Biochemist: The target is an Activator of Hsp90 ATPase homologue 1/2-like C-terminal domain-containing protein from Pseudomonadota.

Its sequence: MSSLLHSVKVRRLIKANRKRVFAAFSNAEALAQWFSPSVDIAIDVQVFEFVPKGQFRVRYTMPDGNQPIVGGVYEVIDEPNQIVFTWVWEAPDPHADIPTRVFVEFIDRGEETEVLLTHDKLPKEACERHIAGWESTFDRIVLYLSATEARP

The starting 72-residue minibinder: SDEDRAILSALDYELQLAVALGDSELFERLARYYLKRFPDVKGNIYVDSINYNIERYEPRKRRAESGPIYFP

Predicted complex (target, then binder):
């Protein structure tokens, strides 16, 4: 049977310039506002070293009290074009300790930005879950950027 | 036309907000208007975005109704 690694892609056309969209990924205070698949999930950015080879670690708190933790290492930070990082869940997550990689591209579309996320090295059975999670998380960034756009 | 492009840009933004807020009545009304008004438009970044969000809407709604929250 094939042991080939899988990738999934999620994209979103965002009504904000690349500087604003990139900034939403590049600081812990911004991530704490939007970087989860649901408003009901508390976000605790425990480690955030936004430099090449820097580490990040995020603990979530679910409504049921469960606290999944994800972490990784930034491999590329090419502002404002691209961020590449590893994405590894900690035990006891069902997909714990599987090293995966995320590419986030910020494509200039004039007054909008097209964000293309590629999540690579996924086991086949994880692909649908990760698409759903990223889609919901990107719905959060759309709301976050809509609120900050209204400020003078 | 420039007017059509402005309408499509606003529709795309409002559809995305409706999905994000879980406002299914607004989403369905905007989607119905879009499908009636622009039935054969192609090659437009707003159309591509709107079609994507319409296609994913029902699977997303079912996941929200069935309980579990999926992490990326």
């Amino acid at each position: 049977m094939s042991s080939l690694l899988h990738s999934v892609k999620v994209r979103r056309l965002i009504k904000a310039n690349r500087k604003r969209v990139f900034a939403a990924f590049s600081n812990a205070e911004a991530l704490a506002q939007w970087f989860s698949p649901s408003v009901d999930i508390a976000i605790d950015v425990q480690v955030f070293e936004f430099v090449p080879k820097g580490q990040f670690r995020v603990r979530y708190t679910m409504p049921d009290g469960n606290q999944p933790i994800v972490g990784g290492v930034y491999e590329v930070i090419d502002e404002p074009n691209q961020i590449v990082f590893t994405w590894v869940w900690e035990a006891p997550d069902p997909h714990a300790d599987i090293p995966t990689r995320v590419f986030v591209e910020f494509i200039d579309r004039g007054e909008e930005t097209e964000v293309l996320l590629t999540h690579d090295k996924l086991p086949k059975e994880a692909c649908e879950r990760h698409i759903a999670g990223w889609e919901s998380t990107f719905d959060r960034i759309v709301l976050y950027l809509s609120a900050t756009e209204a400020r003078p | 036309s420039d007017e059509d492009r402005a309408i499509l840009s606003a529709l795309d933004y409002e559809l995305q907000l409706a999905v994000a807020l879980g406002d299914s009545e607004l989403f369905e009304r905007l989607a119905r208007y879009y499908l009636k008004r622009f039935p054969d438009v192609k090659g437009n970044i707003y159309v591509d975005s709107i079609n994507y969000n319409i296609e994913r809407y029902e699977p997303r709604k079912r996941r929200a109704e069935s309980g579990p929250i999926y992490f990326p």

How does it sit?

Structural biologist: Every structure and binding change here is computed, not measured. Binder helices 1 and 3 lie against target Arg12, Leu13, Lys15 and the helix bearing Glu135, Asp139 and Leu143. The binder's tail nestles by target Pro37, Met62 and Trp89. Each variant is compared with the best design so far, the template.

Biochemist: Binder Tyr13 touches target Lys15, while Arg56 and Arg60 form salt bridges with target Asp139. Is binding enhanced by Tyr13→Phe + Arg56→Lys + Arg60→Met?

Structural biologist: No, it is predicted to be greatly diminished, with no reliable pose. Methionine cannot form a salt bridge and lysine has less reach than arginine, but the effects are inseparable.

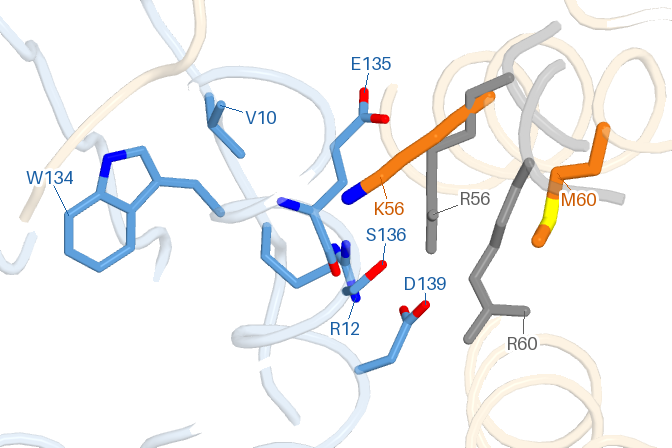
Arg56→Lys + Arg60→Met overlaid on the earlier pose near target Glu135 and Asp139, with old side chains gray, new ones orange and target residues blue. Here and below, any dashes link polar atoms that lie close in one sampled model; some don't hold up in repeat predictions, and the text doesn't count them.

Biochemist: Val19 grazes target Asp139, Tyr52 hydrogen-bonds to target Glu135, and Phe71 sits among target Pro37, Ile41, Met62 and Trp89. Does Val19→Phe + Tyr52→His + Phe71→Leu cost us anything?

Structural biologist: No, it gains predicted binding and becomes the template. Phe19 rests against Asp139, His52 keeps the hydrogen bond, and Leu71 retains its pocket contacts except Ile41. Binder Arg56 also pairs with Glu135, while binder Arg63 lets go. Fuller packing may help, though no substitution is isolated.

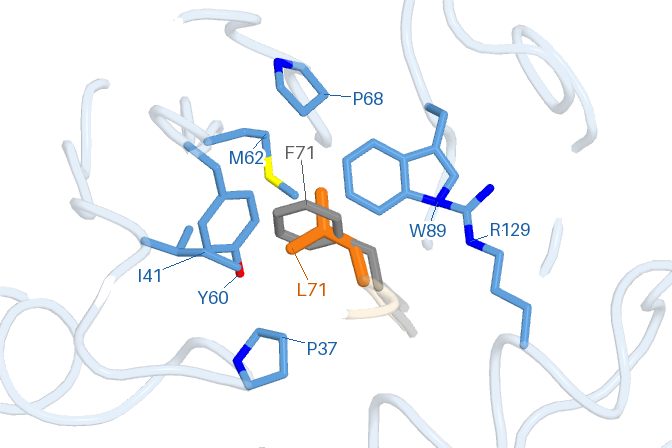
Phe71→Leu among target Pro37, Met62 and Trp89.

Biochemist: Gln16 hydrogen-bonds to target Leu13's backbone, Leu21 contacts target Leu143, and Tyr46 hydrogen-bonds to target Glu112. Would Gln16→Leu + Leu21→Glu + Tyr46→Glu strengthen the grip?

Structural biologist: No, the modelled grip weakens sharply and placement becomes uncertain. Leucine's side chain cannot hydrogen-bond, and the glutamates would face a hydrocarbon and another acid, all plausible penalties.

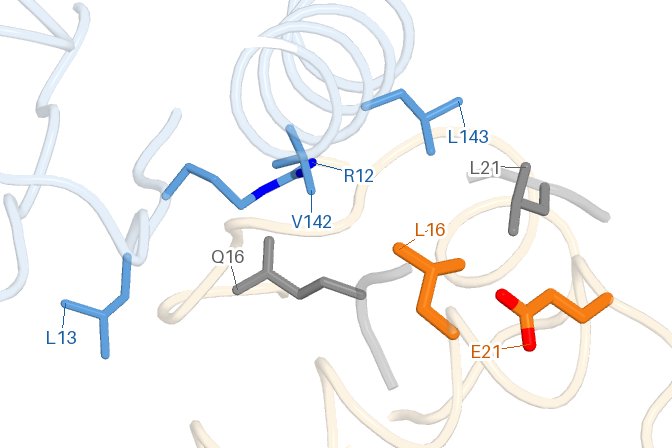
Gln16→Leu + Leu21→Glu overlaid on the earlier pose near target Leu13 and Leu143.

Biochemist: Gln16 has that backbone bond, Leu17 brushes target Leu143, and Arg56 bridges target Glu135 and Asp139. True or false: Gln16→Leu + Leu17→Ile + Arg56→Gln binds less well than the template.

Structural biologist: True, far less well in the prediction, with no dependable pose. Losing both the backbone bond and arginine's charge could explain it.

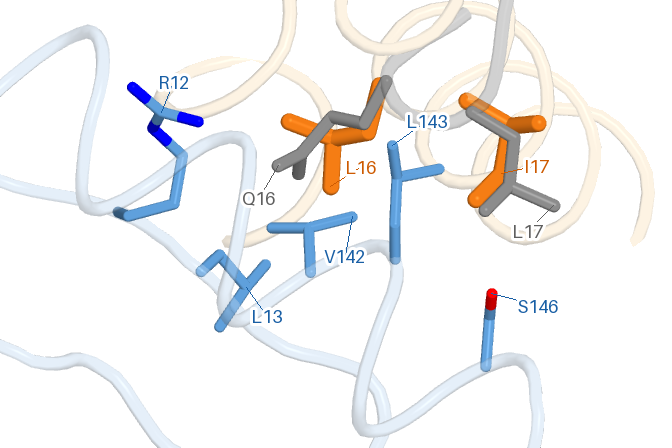
Gln16→Leu + Leu17→Ile beside target Leu13, Val142 and Leu143.

Biochemist: Ser9 hydrogen-bonds to target Lys15 and Glu112, Tyr46 contacts target Leu13 and Glu112, and Arg60 pairs with target Asp139. What is expected of Ser9→Leu + Tyr46→Val + Arg60→Tyr?

Structural biologist: Binding is likely severely impaired, and no convincing complex emerges. Both hydroxyls serving Glu112 disappear, which may matter.

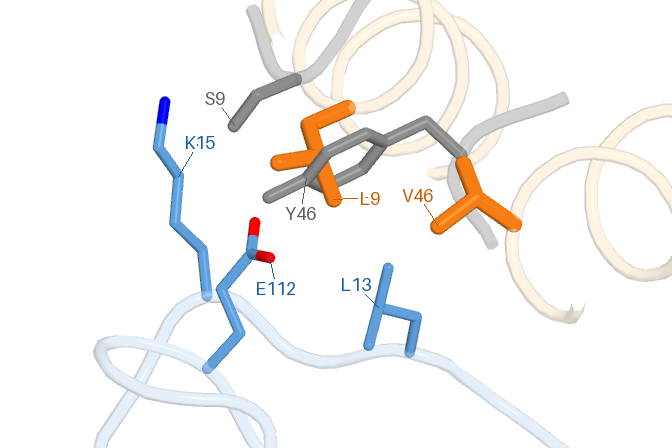
Tyr46→Val + Ser9→Leu near target Leu13, Lys15 and Glu112.

Biochemist: Tyr13 leans on target Lys15, Leu26 has no steady contact, and Arg60 still pairs with target Asp139. Which way does Tyr13→His + Leu26→Ala + Arg60→Tyr shift affinity?

Structural biologist: Upward, by prediction, making this the template. His13 stays against Lys15, Ala26 remains uninvolved, and binder Tyr60 only skims target Ser136, so that salt bridge appears dispensable. Binder Gln16 adds a hydrogen bond to target Arg12 and packing against target Val142, possibly outweighing Ser9's lost bond to Lys15.

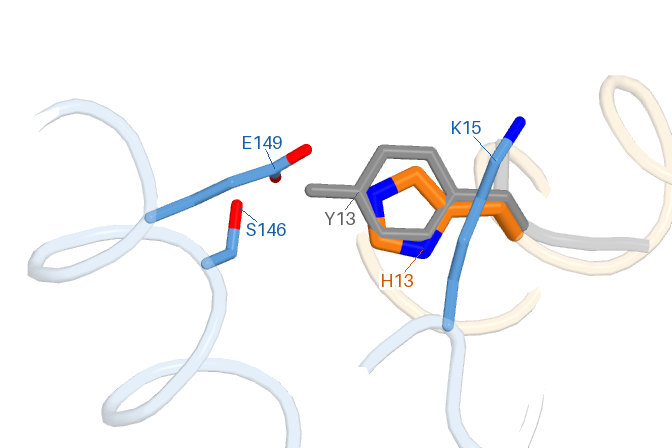
Tyr13→His near target Lys15, Ser146 and Glu149.

Biochemist: Gln16 now hydrogen-bonds to target Arg12 and Leu13, and Tyr70 lies against target Arg129 and Ala132. Does Gln16→Met + Tyr70→Glu enhance binding?

Structural biologist: No, computed binding is much diminished. Both replacements keep their neighbors, but Met16 makes neither hydrogen bond, and Glu70 gains no salt bridge for the lost ring. Mere contact seems insufficient.

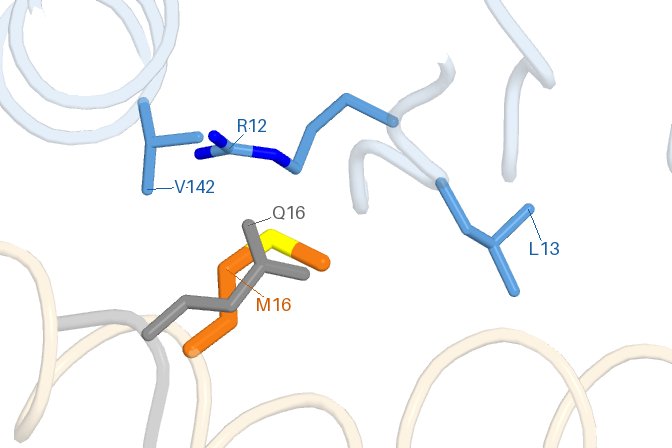
Gln16→Met beside target Arg12, Leu13 and Val142.

Biochemist: His13 touches target Lys15, and Ser49 touches target Leu13. Is there a cost to His13→Gln + Ser49→Met?

Structural biologist: Yes, a heavy predicted loss, without a trustworthy pose. Methionine may crowd a space suited to serine, or glutamine may pack less well than a ring.

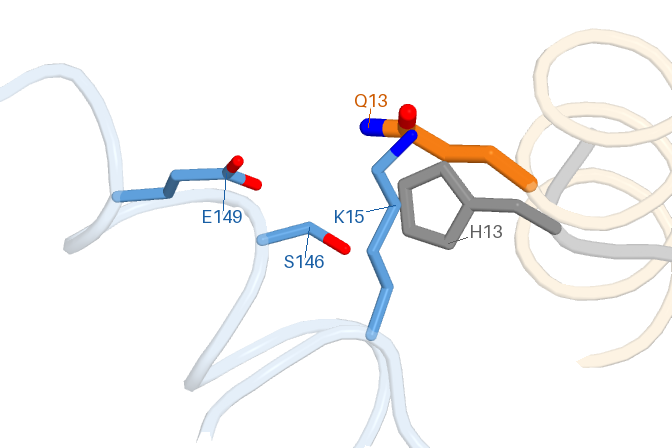
His13→Gln near target Lys15, Ser146 and Glu149.

Biochemist: Leu21 meets target Leu143, Ser24 has no lasting contact, and Tyr70 covers target Arg129 and Ala132. Would Leu21→Ala + Ser24→Phe + Tyr70→Arg tighten the grip?

Structural biologist: No, the expected grip is far weaker, and the pose is unresolved. Alanine probably falls short of Leu143, and Arg70 would bring like charge toward Arg129.

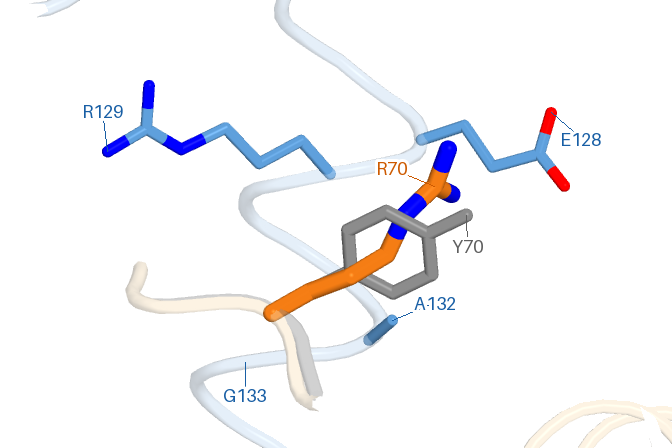
Tyr70→Arg near target Glu128, Arg129 and Ala132.

Biochemist: Neither binder Arg62 nor binder Pro68 steadily touches the target. True or false: Arg62→Ala + Pro68→Glu falls behind the template.

Structural biologist: False; it is predicted to bind better and becomes the template. Neither new residue makes steady contact, but binder Ile69 gains target Met62 and Pro63, while Leu71 loses target Tyr60. Removing proline's constraint may let the tail settle differently, though the cause is uncertain.

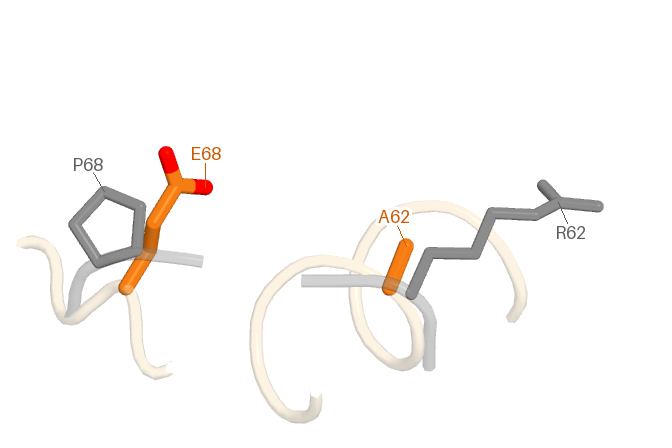
Arg62→Ala + Pro68→Glu, with no target residue close enough to draw.

Biochemist: Ala20 sits against target Asp139 and Leu143, and Asn53 grazes target Arg12. What is the expected outcome of Ala20→Glu + Asn53→His?

Structural biologist: Binding is likely badly impaired, with no credible placement. Glutamate would put bulk and negative charge beside Asp139, a probable conflict.

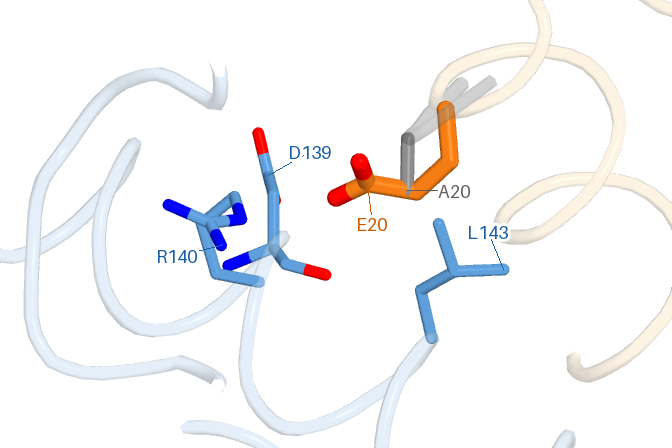
Ala20→Glu near target Asp139, Arg140 and Leu143.

Biochemist: Ser9 bonds to target Glu112, and Arg63 brushes target Ala132. Pro72 packs against target Pro37, Gly133 and Trp134, its backbone hydrogen-bonding to target Trp87 and Trp89. Where does Ser9→Arg + Arg63→Phe + Pro72→Gln take affinity?

Structural biologist: Steeply downward in the model, leaving the pose in doubt. Proline's compact ring may hold the chain end in place for those bonds, as flexible glutamine might not.

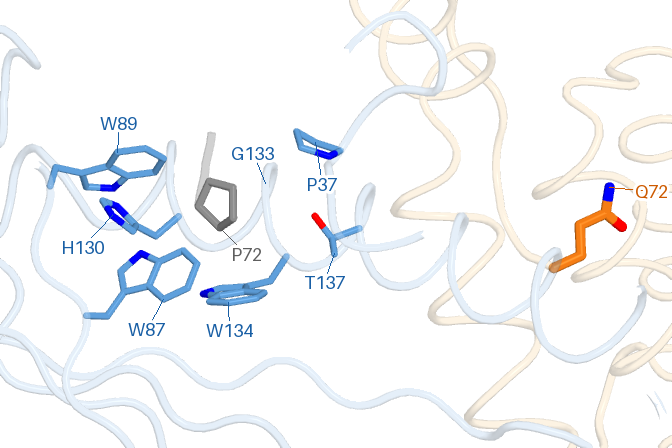
Pro72→Gln overlaid on the earlier pose among target Trp87, Trp89 and Trp134.

Biochemist: Phe19 rests on target Asp139, and Ile45 on target Leu13 and Arg109. Is binding enhanced by Phe19→Glu + Ile45→Trp?

Structural biologist: No, it is predicted to fall greatly. Glu19 merely skims target Lys124, and Trp45 target Arg11 and Arg109. The binder's Gln16, His52 and Arg56 lose their links to Arg12, Glu135 and Asp139 respectively. Charge repulsion and excess bulk may unseat the helices.

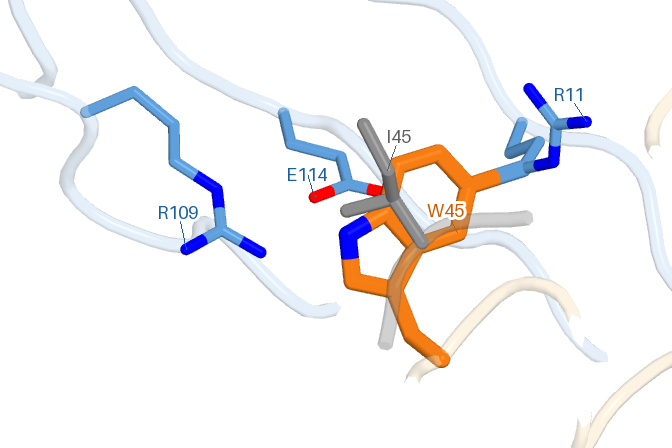
Ile45→Trp near target Arg11 and Arg109, with the old binder overlaid on the new pose.

Biochemist: Asp12 grazes target Leu13, Leu21 contacts target Leu143, and Pro72 sits by the target's tryptophans. Does Asp12→Glu + Leu21→Asn + Pro72→Arg cost anything?

Structural biologist: Yes, much of the computed binding, along with any clear pose. Two nonpolar contacts turn polar, and either could be responsible.

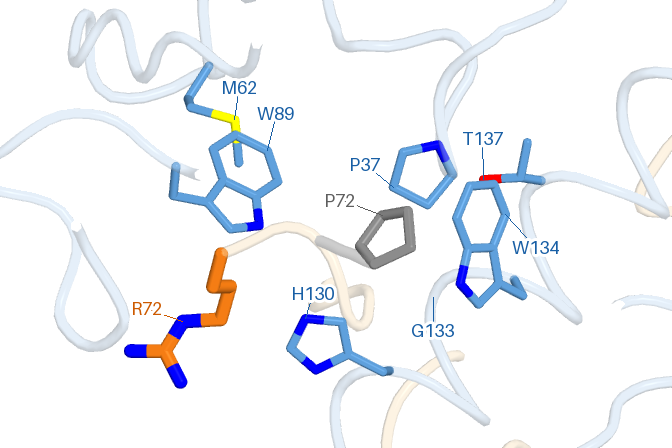
Pro72→Arg overlaid on the earlier pose near target Pro37, Trp89 and Trp134.

Biochemist: His13 contacts target Lys15, while Pro59 and Glu65 have no steady partners. Would His13→Tyr + Pro59→Ala + Glu65→Arg strengthen the grip?

Structural biologist: No, the predicted grip weakens, though less drastically. Tyr13 still meets Lys15, and the other two remain uninvolved. The tail trades contacts, gaining target Tyr60 and His130 but losing target Met62 at Ile69 and Ala132 at Tyr70. That doesn't clearly explain the decline.

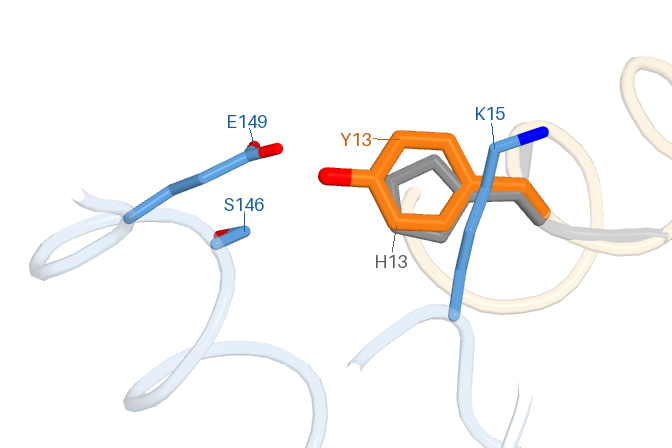
His13→Tyr near target Lys15, Ser146 and Glu149.

Biochemist: Ser49 touches target Leu13, and Asn53 brushes target Arg12. True or false: Ser49→Thr + Asn53→Ile binds less well than the template.

Structural biologist: True, by a wide computed margin. Thr49 only grazes target Arg11 and Leu13, and Ile53 has no steady partner. Both branch near the backbone, which may disturb helix 3 or its fit.

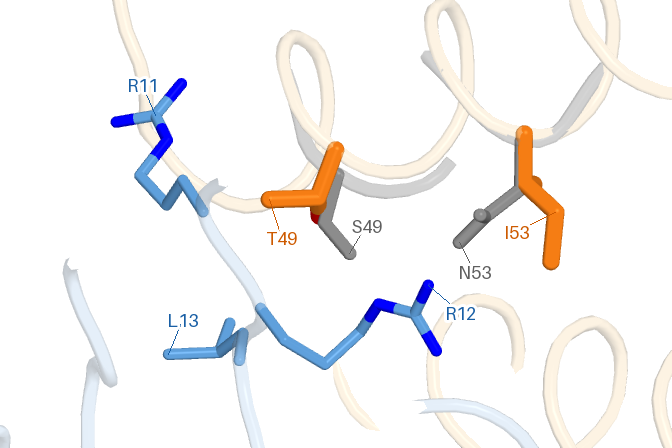
Ser49→Thr + Asn53→Ile beside target Arg11, Arg12 and Leu13.

Biochemist: Which design comes out best?

Structural biologist: The one carrying Tyr13→His + Val19→Phe + Leu26→Ala + Tyr52→His + Arg60→Tyr + Arg62→Ala + Pro68→Glu + Phe71→Leu. It is predicted to bind far better than the start, with a confidently modelled interface.

Its sequence: SDEDRAILSALDHELQLAFALGDSEAFERLARYYLKRFPDVKGNIYVDSINHNIERYEPYKARAESGEIYLP

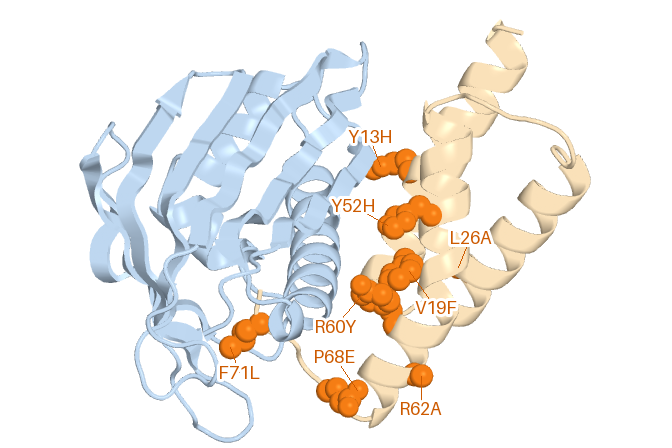
The final complex, target pale blue and binder pale orange, with changed side chains as orange spheres.

Biochemist: So what does this target want?

Structural biologist: Substitutions came in groups, so individual roles are inferred. On helix 1, the predictions favor Gln16 hydrogen-bonding to target Arg12 and Leu13, rings at binder positions 13 and 19, and small Ala20 and hydrophobic Leu21 against target Leu143. Binder Ser9 and Tyr46 supply hydroxyls to target Glu112.

On helix 3, they favor Ile45 and compact Ser49 against target Leu13, with His52 and Arg56 engaging the acidic Glu135 and Asp139 patch. In the tail, they favor nonpolar Ile69, Leu71 and Pro72 around target Pro37, Met62 and Trp89, with aromatic Tyr70 over target Arg129.

They disfavor acids facing target Asp139 or Glu112, extra bulk at binder positions 20, 45 and 49, and replacing Gln16's amide or the terminal proline.